# Questions at an Antibody Interface: An AbrB/MazE/SpoVT-Family Domain

## The target and its site

The target is a DNA-binding domain of the AbrB/MazE/SpoVT family, from the TACK group of archaea.

Target sequence: MAKLLSKYRIELEKTGLTQLDVYRYPDHDEVRVKTPEGDVVLVKLPSHREAMSIEEFKEYVLKEVKSIKEPKKKKEK

The binder is an antibody Fv, a heavy-chain and a light-chain variable domain.

Starting design, heavy chain then light chain: VH: EVQLVESGGGLVQPGGSLRLSCATSGYTFPILSQHWMRQAPGKGLEWVAGIYSYSGTISYADSVKGRFTISVDKSKNTLYLQMNSLRAEDTAVYYCARREFYRSGGRFIFRVVWGQGTLVTVSS VL: DIQMTQSPSSLSASVGDRVTITCRASQDIYKHLNWYQQKPGKAPKLLIYYASKLQSGVPSRFSGSGSGTDYTLTISSLQPEDFATYYCQQYYSSPWTFGAGTKVEIK

The two are predicted to dock like this:
């Protein structure tokens, strides 16, 4: 398990992200990543990483990072 | 309900080319990856190619590398397979498939959606 | 490449029987295994994902188990509509590969 999850980190980091932390809960993982631009993003996974393929894990993290970096702008109300 | 509809199949001579399309109708969830599968008449399933939505990673089965090209037109929500230098062993029903998931009410919802298939026959 | 060895290639069983189909991977796939059902002239239908998770809308008589290299699909009480060919498929790494299929025939 630990050897497999190290592959998840290694492959994620090939996308240019840095994996800072993983928080493991009973039913899912949360992964804190740093972007090349220096932003820190907490990605809440729908499951543990190993329930996804490595490719799906990378896709999910990239999707979440993109959605946070491209949110609707805050409006002053 | 989402439906995937393949088109572009037909009869072609060896060495020829075809372009398959996979159009989406209905509501869709975030797509992580899209794939082409094929099934030769009376045979089992074979994965042909895949494209990942966010990384842009593309991969091919060895049997088709250098001859087939997978691509997506996001504006038309359409997946393509350009097939060149076709051989008799490429004869099959070609299916498109996609992996979708989303979180609803704290639950992980995973599914694989398949099209109905389009027949490619490579014969003299 | 990861090869998937599926057995048996075919079987005949009666309505109500317990049916077991096995799939062996050439290396550990860490439960990254799907089971599909395919009826003649139709696209495959996903039954089980992540080795044991039942897809929405699939009857509870279908179940999956296994880890490492050895995986099993079980139909607890075979029904007439379960006449089909069943495929396992690994999605641990590219290229994705399928078992050769198991044709289930109703006596």
């Amino acid at each position: 398990m630990a050897k497999l999850l190290s592959k998840y980190r290694i492959e994620l980091e090939k996308t240019g992200l840095t994996q800072l932390d993983v928080y493991r809960y009973p039913d899912h993982d949360e992964v804190r990543v740093k972007t090349p631009e220096g932003d820190v993003v907490l990605v809440k996974l729908p499951s543990h990483r190993e329930a996804m393929s490595i490719e799906e894990f990378k896709e999910y993290v990239l999707k979440e990072v993109k959605s946070i970096k491209e949110p609707k702008k805050k409006k002053e109300k | 309900e989402v439906q995937l509809v393949e088109s572009g199949g037909g009869l072609v001579q060896p060495g020829g080319s075809l372009r398959l399309s996979c159009a989406t109708s209905g509501y869709t969830f975030p797509i992580l990856s899209q794939h082409w599968m094929r099934q030769a008449p009376g045979k089992g399933l074979e994965w042909v190619a895949g494209i990942y939505s966010y990384s842009g990673t593309i991969s091919y089965a060895d049997s088709v590398k250098g001859r087939f090209t997978i691509s997506v037109d996001k504006s038309k929500n359409t997946l393509y397979l350009q097939m060149n230098s076709l051989r008799a062993e490429d004869t099959a029903v070609y299916y498109c498939a996609r992996r979708e998931f989303y979180r609803s009410g704290g639950r992980f919802i995973f599914r694989v959606v398949w099209g109905q298939g389009t027949l490619v026959t490579v014969s003299s | 490449d990861i090869q998937m060895t599926q057995s048996p290639s075919s079987l005949s069983a009666s309505v109500g029987d317990r049916v077991t189909i096995t799939c062996r991977a050439s290396q550990d796939i860490y439960k990254h295994l799907n089971w599909y059902q395919q009826k003649p002239g139709k696209a495959p239908k996903l039954l089980i994902y992540y080795a044991s998770k039942l897809q929405s809308g699939v009857p509870s008589r279908f179940s999956g188990s296994g880890s490492g290299t050895d995986y099993t699909l079980t139909i607890s009480s075979l029904q007439p509509e379960d006449f089909a060919t069943y495929y396992c498929q690994q999605y641990y790494s590219s290229p994705w590969t399928f078992g050769a299929g198991t044709k289930v025939e109703i006596k």

Residues are numbered sequentially along each chain. The site joins a loop stretch (Pro46, Ser47, Met52, Ser53) to helical residues running from Glu55 to Lys66, with Leu4, Lys7 and Tyr8 nearby. It is crowded with charge: Glu55, Glu56 and Glu59 sit close in sequence to Lys58, Lys63 and Lys66. Between them lie greasier residues such as Met52, Tyr60 and Leu62.

Each variant below is compared with the incumbent, the best design so far. Every structure and every binding effect here is computed, not measured, and any of them may be mistaken.

## 1. Light-chain H32R

Q: In CDR-L1, what does the mutation H32R do?

A: It is predicted to impair binding, so the incumbent stays. The side chain of light-chain His32 hydrogen-bonds to the target's backbone at Glu50 and Met52. Arg32 has no reliably modelled position. Arginine is larger and charged, which may not suit a spot that histidine fills.

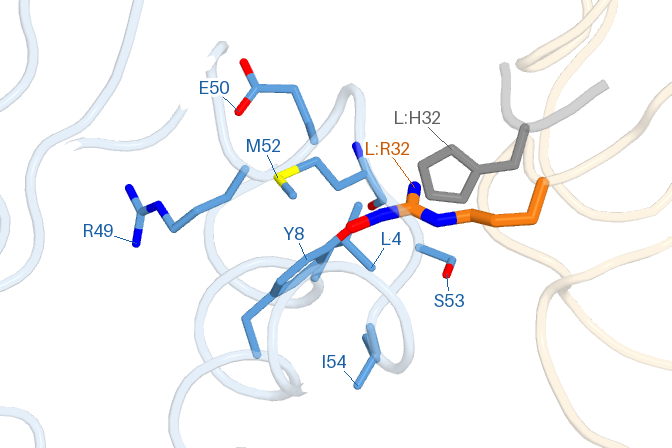
Light-chain H32R near target residues Glu50, Met52 and Ser53, with the old side chain in gray, the new one in orange and the target's residues in blue. Here and below, any dashes link polar atoms that lie close in one sampled model; some don't hold up in repeat predictions, and the text doesn't count them.

## 2. Heavy-chain F110V

Q: In CDR-H3, what follows from the mutation F110V?

A: The variant underperforms the incumbent in silico and is dropped. Heavy-chain Phe110 has no lasting contact with the target in the incumbent, and Val110 cannot be placed with confidence. The contacts therefore do not explain the result.

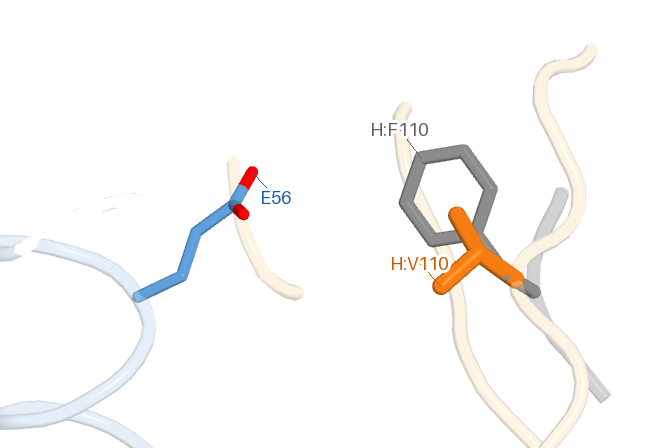
Heavy-chain F110V, with target residue Glu56.

## 3. Heavy-chain R103N + F108G

Q: Two CDR-H3 residues change together, R103N + F108G. How does the variant compare?

A: Predicted affinity is about level, and the incumbent is kept. Heavy-chain Arg103 makes no stable target contact, and neither does Asn103. Phe108 lies against the target's Pro46, whereas Gly108, with no side chain to offer, only grazes it. The Pro46 contact may therefore count for little in this prediction.

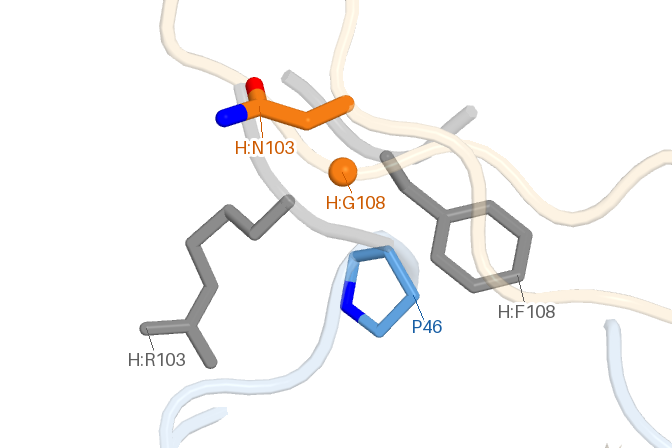
Heavy-chain F108G and R103N, with the old binder laid onto the new pose, near target residue Pro46.

## 4. Heavy-chain V112T

Q: Further along CDR-H3, what does V112T change?

A: This variant outperforms the incumbent in silico, and Thr112 is carried forward. Yet neither heavy-chain Val112 nor Thr112 holds a steady contact with the target. Threonine is similar in size and more polar, but nothing in the contacts says why that should help.

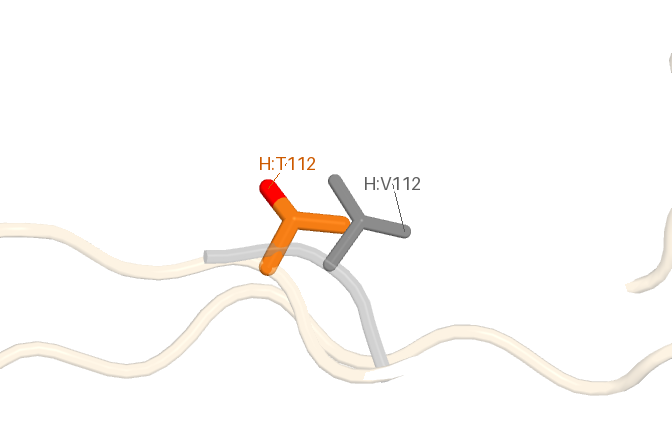
Heavy-chain V112T, with no target residue close enough to be drawn.

## 5. Heavy-chain Y54S + R99E with light-chain Y92W

Q: What if CDR-H2, CDR-H3 and CDR-L3 each take a mutation: heavy-chain Y54S + R99E and light-chain Y92W?

A: The modelled interaction gets much weaker, and none of the three is kept. In the incumbent, heavy-chain Tyr54 packs against Lys63 and its backbone hydrogen-bonds to Glu59. Heavy-chain Arg99 forms a salt bridge with Glu56, and light-chain Tyr92 rests on Leu4. All three replacements lack a trustworthy pose. Glu99 would bring negative charge towards Glu56, a likely penalty, but the mutations were not separated.

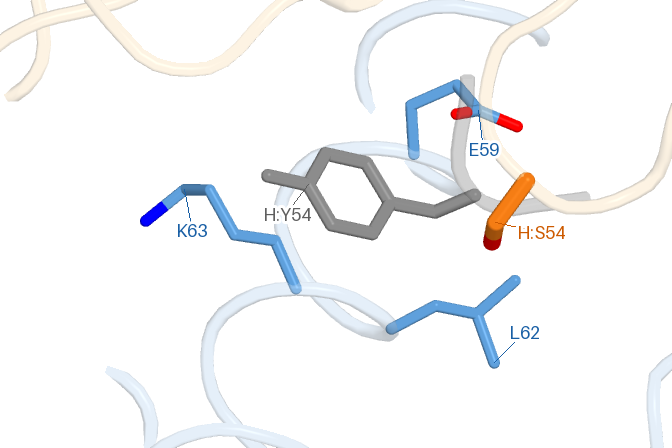
Heavy-chain Y54S, with the variant laid onto the earlier design's pose, near target residues Glu59, Leu62 and Lys63.

## 6. Heavy-chain L32I + G56R + F101W

Q: How does the heavy-chain combination L32I + G56R + F101W fare, with one mutation in each CDR?

A: It is expected neither to help nor to hurt noticeably, so the incumbent remains. Leu32 touches Glu59, Tyr60 and Lys63; Ile32 touches Glu56 and Glu59. Gly56 and Arg56 both make only marginal contact with Glu59. Phe101 packs on Tyr60 and Lys63, while Trp101 shifts to Pro46 and Met52, and Phe110 loses its contact with Met52. The exchanged contacts may roughly balance.

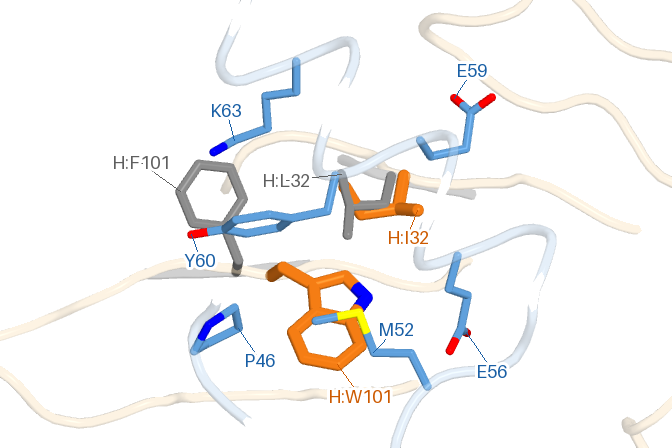
Heavy-chain F101W and L32I, near target residues Met52, Glu56, Tyr60 and Lys63.

## 7. Heavy-chain S53P + Y54E

Q: In CDR-H2, what does the pair S53P + Y54E do?

A: It is predicted to improve binding, and both mutations are carried forward. Pro53 gives up the backbone hydrogen bond that Ser53 made to Glu59 and now only skims that residue. Glu54 keeps Tyr54's backbone bond to Glu59 and adds salt bridges with Lys63 and Lys66. Elsewhere, heavy-chain Ile31 gains a backbone hydrogen bond to Lys63, Tyr52 packs on Glu56, and Arg103 pairs with Glu64. Opposite charge beside two lysines is a plausible reason, though the pair was tested only together.

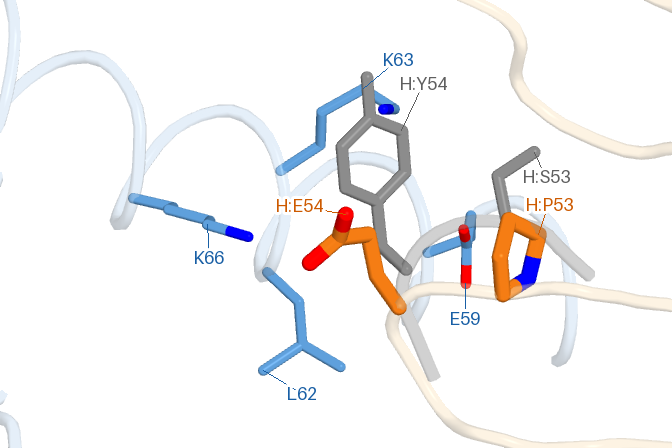
Heavy-chain Y54E and S53P, near target residues Glu59, Leu62, Lys63 and Lys66.

## 8. Heavy-chain F101D

Q: Could a negative charge also serve in CDR-H3, through F101D?

A: Predicted affinity falls, and Phe101 stays. Phe101 packs on Tyr60 and Lys63. Asp101 does gain a salt bridge with Lys63, but it leaves Tyr60 and sits near the like-charged Glu64. Other contacts slip too: Ile31 loses its backbone bond to Lys63, Leu32 its packing on Glu56, and Glu54 its salt bridge with Lys63. The new charge pair probably does not repay the lost aromatic packing.

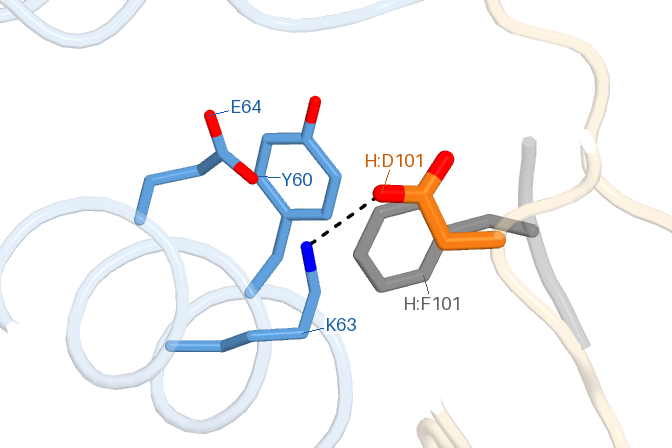
Heavy-chain F101D, near target residues Tyr60, Lys63 and Glu64.

## 9. Heavy-chain F110Y with light-chain Y30R

Q: What becomes of the design with heavy-chain F110Y in CDR-H3 and light-chain Y30R in CDR-L1?

A: The variant underperforms by a wide margin in silico, and neither mutation is kept. Heavy-chain Phe110 now packs on Pro46, Met52 and Tyr60; Tyr110 has no dependable contact. Light-chain Arg30 still lies against Leu4, as Tyr30 did. The visible loss is at position 110, but the shared test cannot assign the blame.

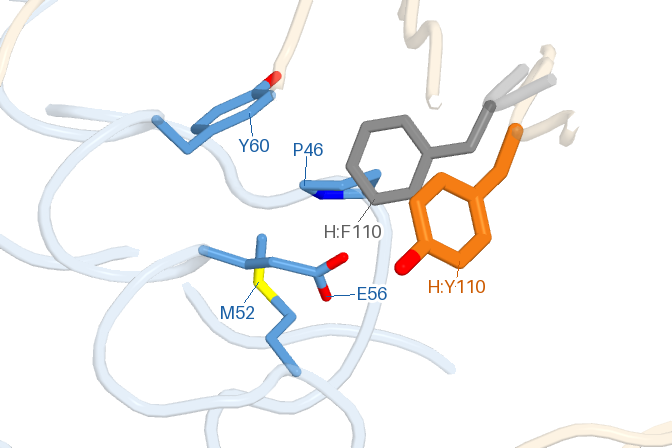
Heavy-chain F110Y, near target residues Pro46, Met52, Glu56 and Tyr60.

## 10. Light-chain P95K

Q: In CDR-L3, what does the mutation P95K do?

A: The modelled interaction gets stronger, and Lys95 joins the incumbent. Neither light-chain Pro95 nor Lys95 has a steady target contact. Some contacts even disappear elsewhere: heavy-chain Leu32 no longer packs on Glu59, Ser55 loses a hydrogen bond to Glu59, and Phe101 leaves Lys63. The contacts leave this gain unexplained.

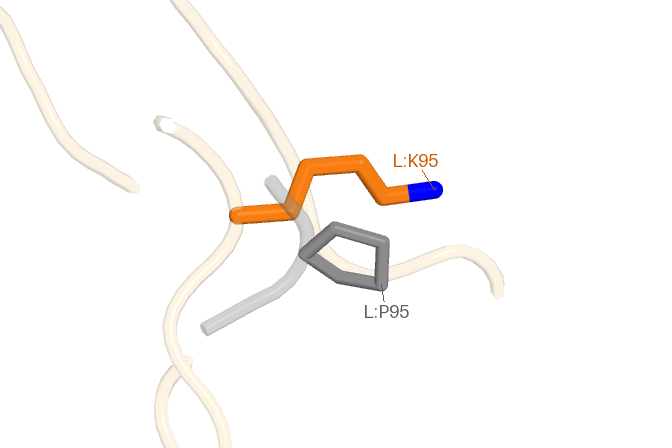
Light-chain P95K, with no target residue close enough to be drawn.

## 11. Heavy-chain F108Y

Q: What does adding a hydroxyl group in CDR-H3, through F108Y, achieve?

A: Essentially nothing in the prediction, so Phe108 stays. Both heavy-chain Phe108 and Tyr108 pack on Leu45 and Pro46. The aromatic ring is retained and so are its contacts, which fits the unchanged result.

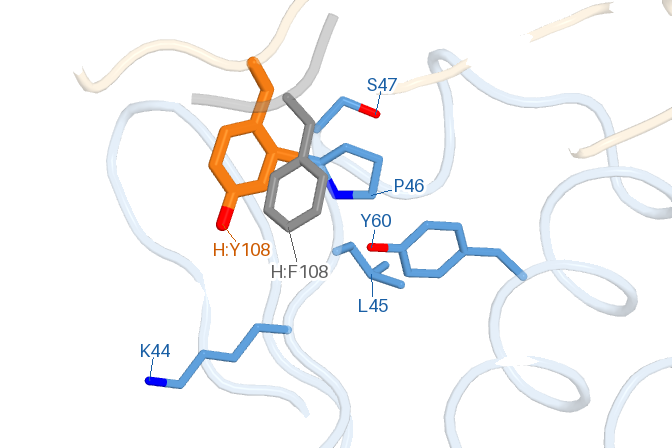
Heavy-chain F108Y, near target residues Leu45, Pro46 and Tyr60.

## 12. Heavy-chain I31L + L32F + F110I

Q: What happens when two CDR-H1 residues and one in CDR-H3 change together, as I31L + L32F + F110I?

A: The variant is expected to help, and all three mutations are carried forward. Leu31 keeps the backbone hydrogen bond to Lys63. Phe32 packs on Met52 as well as on the Glu56 and Tyr60 that Leu32 touched. Ile110 gives up Phe110's packing on Pro46 and Met52, while Phe108 gains Met52 and light-chain Tyr92 gains Leu4. Light-chain His32 loses a hydrogen bond to Tyr8, and light-chain Tyr91 loses one to the backbone of Ala51. The larger ring at 32 may help cover Met52, but the mutations were not isolated.

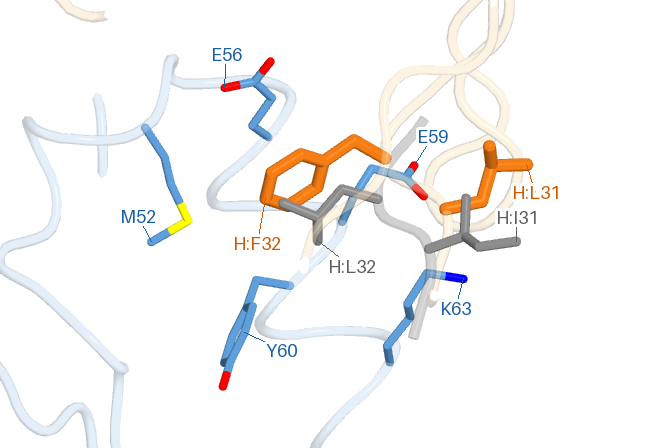
Heavy-chain L32F and I31L, near target residues Met52, Glu56, Tyr60 and Lys63.

## 13. Heavy-chain F101M

Q: Can a flexible, greasy side chain stand in for the ring in CDR-H3, through F101M?

A: It is predicted to impair binding, and Phe101 is retained. Phe101 packs on Tyr60 and Lys63; Met101 keeps Tyr60 but trades Lys63 for Pro46. The position probably favors an aromatic ring over hydrophobicity alone.

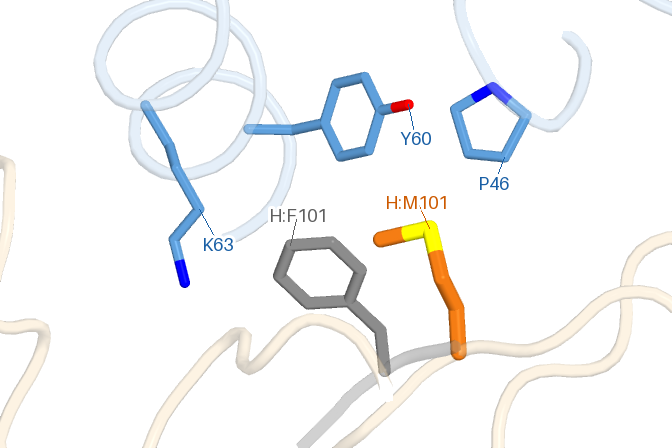
Heavy-chain F101M, near target residues Pro46, Tyr60 and Lys63.

## 14. Heavy-chain F32L + E54Y

Q: What if CDR-H1 and CDR-H2 return to earlier residues, with F32L + E54Y?

A: Predicted affinity barely moves, and the incumbent holds. Leu32 still packs on Met52, Glu56 and Tyr60. Tyr54 keeps the backbone bond to Glu59 and packs on Glu59, Lys63 and Lys66, but loses both lysine salt bridges. Phe101 gains Pro46, Ser47 and Met52, while Leu31 loses its backbone bond to Lys63, Pro53 leaves Glu59 and Phe108 leaves Met52. Tyrosine's broad packing may partly make up for the missing charge.

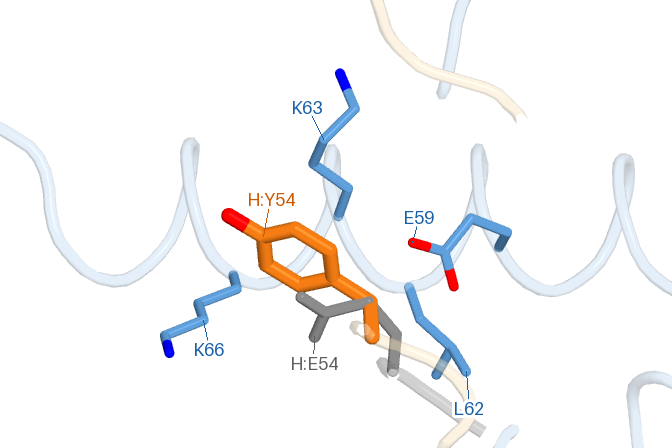
Heavy-chain E54Y, near target residues Glu59, Leu62, Lys63 and Lys66.

## 15. Heavy-chain L31W + Y52V + P53W

Q: How does the heavy-chain variant L31W + Y52V + P53W, spanning CDR-H1 and CDR-H2, perform?

A: The modelled interaction gets far weaker, and all three mutations are rejected. In the incumbent, Leu31 makes its backbone bond to Lys63, Tyr52 packs on Glu55 and Glu59, and Pro53 packs on Glu59. No replacement settles into a credible pose. Two bulky tryptophans may crowd this region, though the loss of Tyr52 could matter equally.

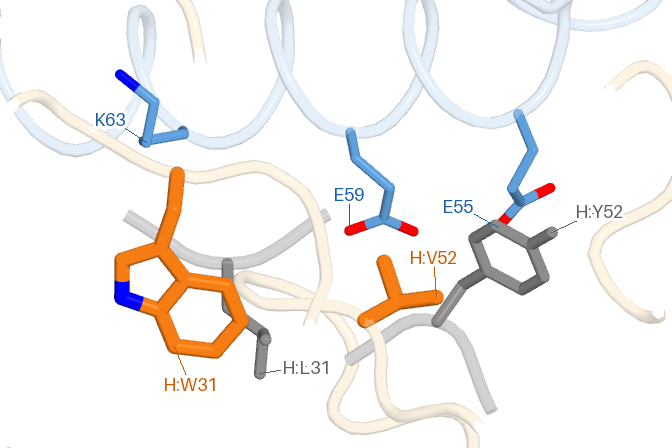
Heavy-chain Y52V and L31W, near target residues Glu55, Glu59 and Lys63.

## 16. Heavy-chain F32L + E54D

Q: Does a shorter acid serve as well in CDR-H2, when F32L + E54D are combined?

A: No: the variant underperforms in silico, and the incumbent stays. Asp54 keeps the backbone bond to Glu59 and the salt bridges with Lys63 and Lys66, but loses Leu62 and comes near Glu59's like charge. Leu32 loses Met52. Aspartate's shorter side chain may suit the spot less well, although Leu32 could share the cost.

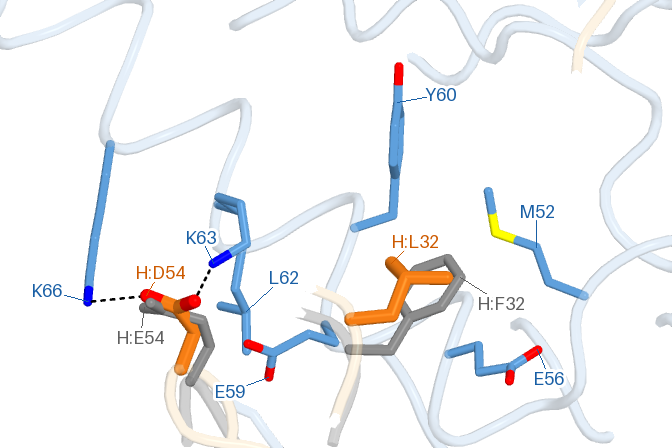
Heavy-chain E54D and F32L, near target residues Met52, Glu59, Leu62, Lys63 and Lys66.

## 17. Heavy-chain R103K + F108P with light-chain Y50W

Q: What do heavy-chain R103K + F108P in CDR-H3 and light-chain Y50W in CDR-L2 do together?

A: They are expected to hurt, and none is adopted. Heavy-chain Arg103 packs on Pro46, while Lys103 only brushes Lys44 and Tyr60. Pro108 keeps Phe108's contact with Pro46 but loses Met52. Light-chain Trp50 preserves Tyr50's contacts: packing on Glu50 and Ala51, and a hydrogen bond to Glu50's backbone. Contacts also fade at heavy-chain Pro53 and light-chain Tyr92. Weaker CDR-H3 packing is a possible cause, but the mutations are not separated.

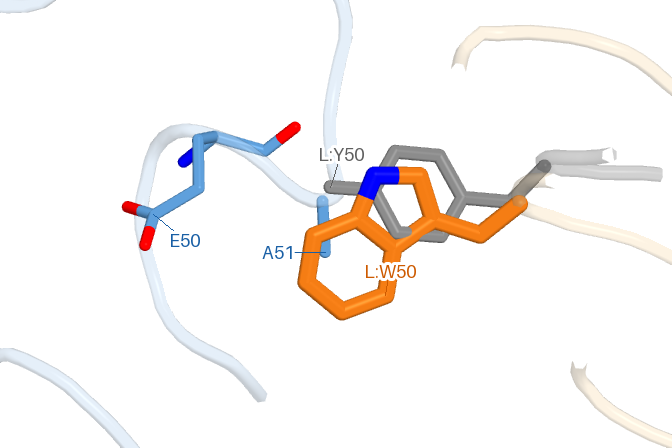
Light-chain Y50W, near target residues Glu50 and Ala51.

## The final design

The best design is the incumbent from variant 12. It carries heavy-chain I31L + L32F + S53P + Y54E + F110I + V112T and light-chain P95K, and its predicted affinity is far above that of the starting design.

Final design, heavy chain then light chain: VH: EVQLVESGGGLVQPGGSLRLSCATSGYTFPLFSQHWMRQAPGKGLEWVAGIYPESGTISYADSVKGRFTISVDKSKNTLYLQMNSLRAEDTAVYYCARREFYRSGGRFIIRTVWGQGTLVTVSS VL: DIQMTQSPSSLSASVGDRVTITCRASQDIYKHLNWYQQKPGKAPKLLIYYASKLQSGVPSRFSGSGSGTDYTLTISSLQPEDFATYYCQQYYSSKWTFGAGTKVEIK

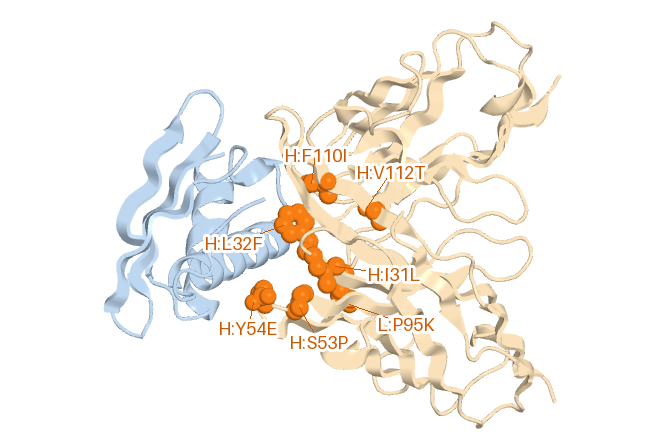
The whole final complex, with the target in pale blue, the binder in pale orange and the side chains that differ from the start as orange spheres.

## What this target wants from a binder

The predictions favor matching the helix's charges. Heavy-chain position 54 suits glutamate, which reaches Lys63 and Lys66; tyrosine looks tolerable, while aspartate and serine appeared only in weaker combinations. Heavy-chain Arg99 pairs with Glu56, and an acid there is best avoided, though that rests on one combined test.

Between the charges, the predictions favor hydrophobic and aromatic groups. Heavy-chain 101 wants an aromatic ring, and heavy-chain 32 accepts leucine, isoleucine or phenylalanine. Heavy-chain Tyr52 is worth keeping, with bulky tryptophans at 31 and 53 avoided, again on combined evidence. Heavy-chain 108 is forgiving. Position 110 is unsettled: isoleucine came with a gain, but valine and tyrosine with losses, in differing backgrounds.

On the light chain, His32 should stay for its hydrogen bonds to the target's backbone. Tyr50 covers Glu50 and Ala51, while Tyr30 and Tyr92 cover Leu4. Finally, V112T and P95K are reminders that a predicted gain can come without any visible contact to explain it.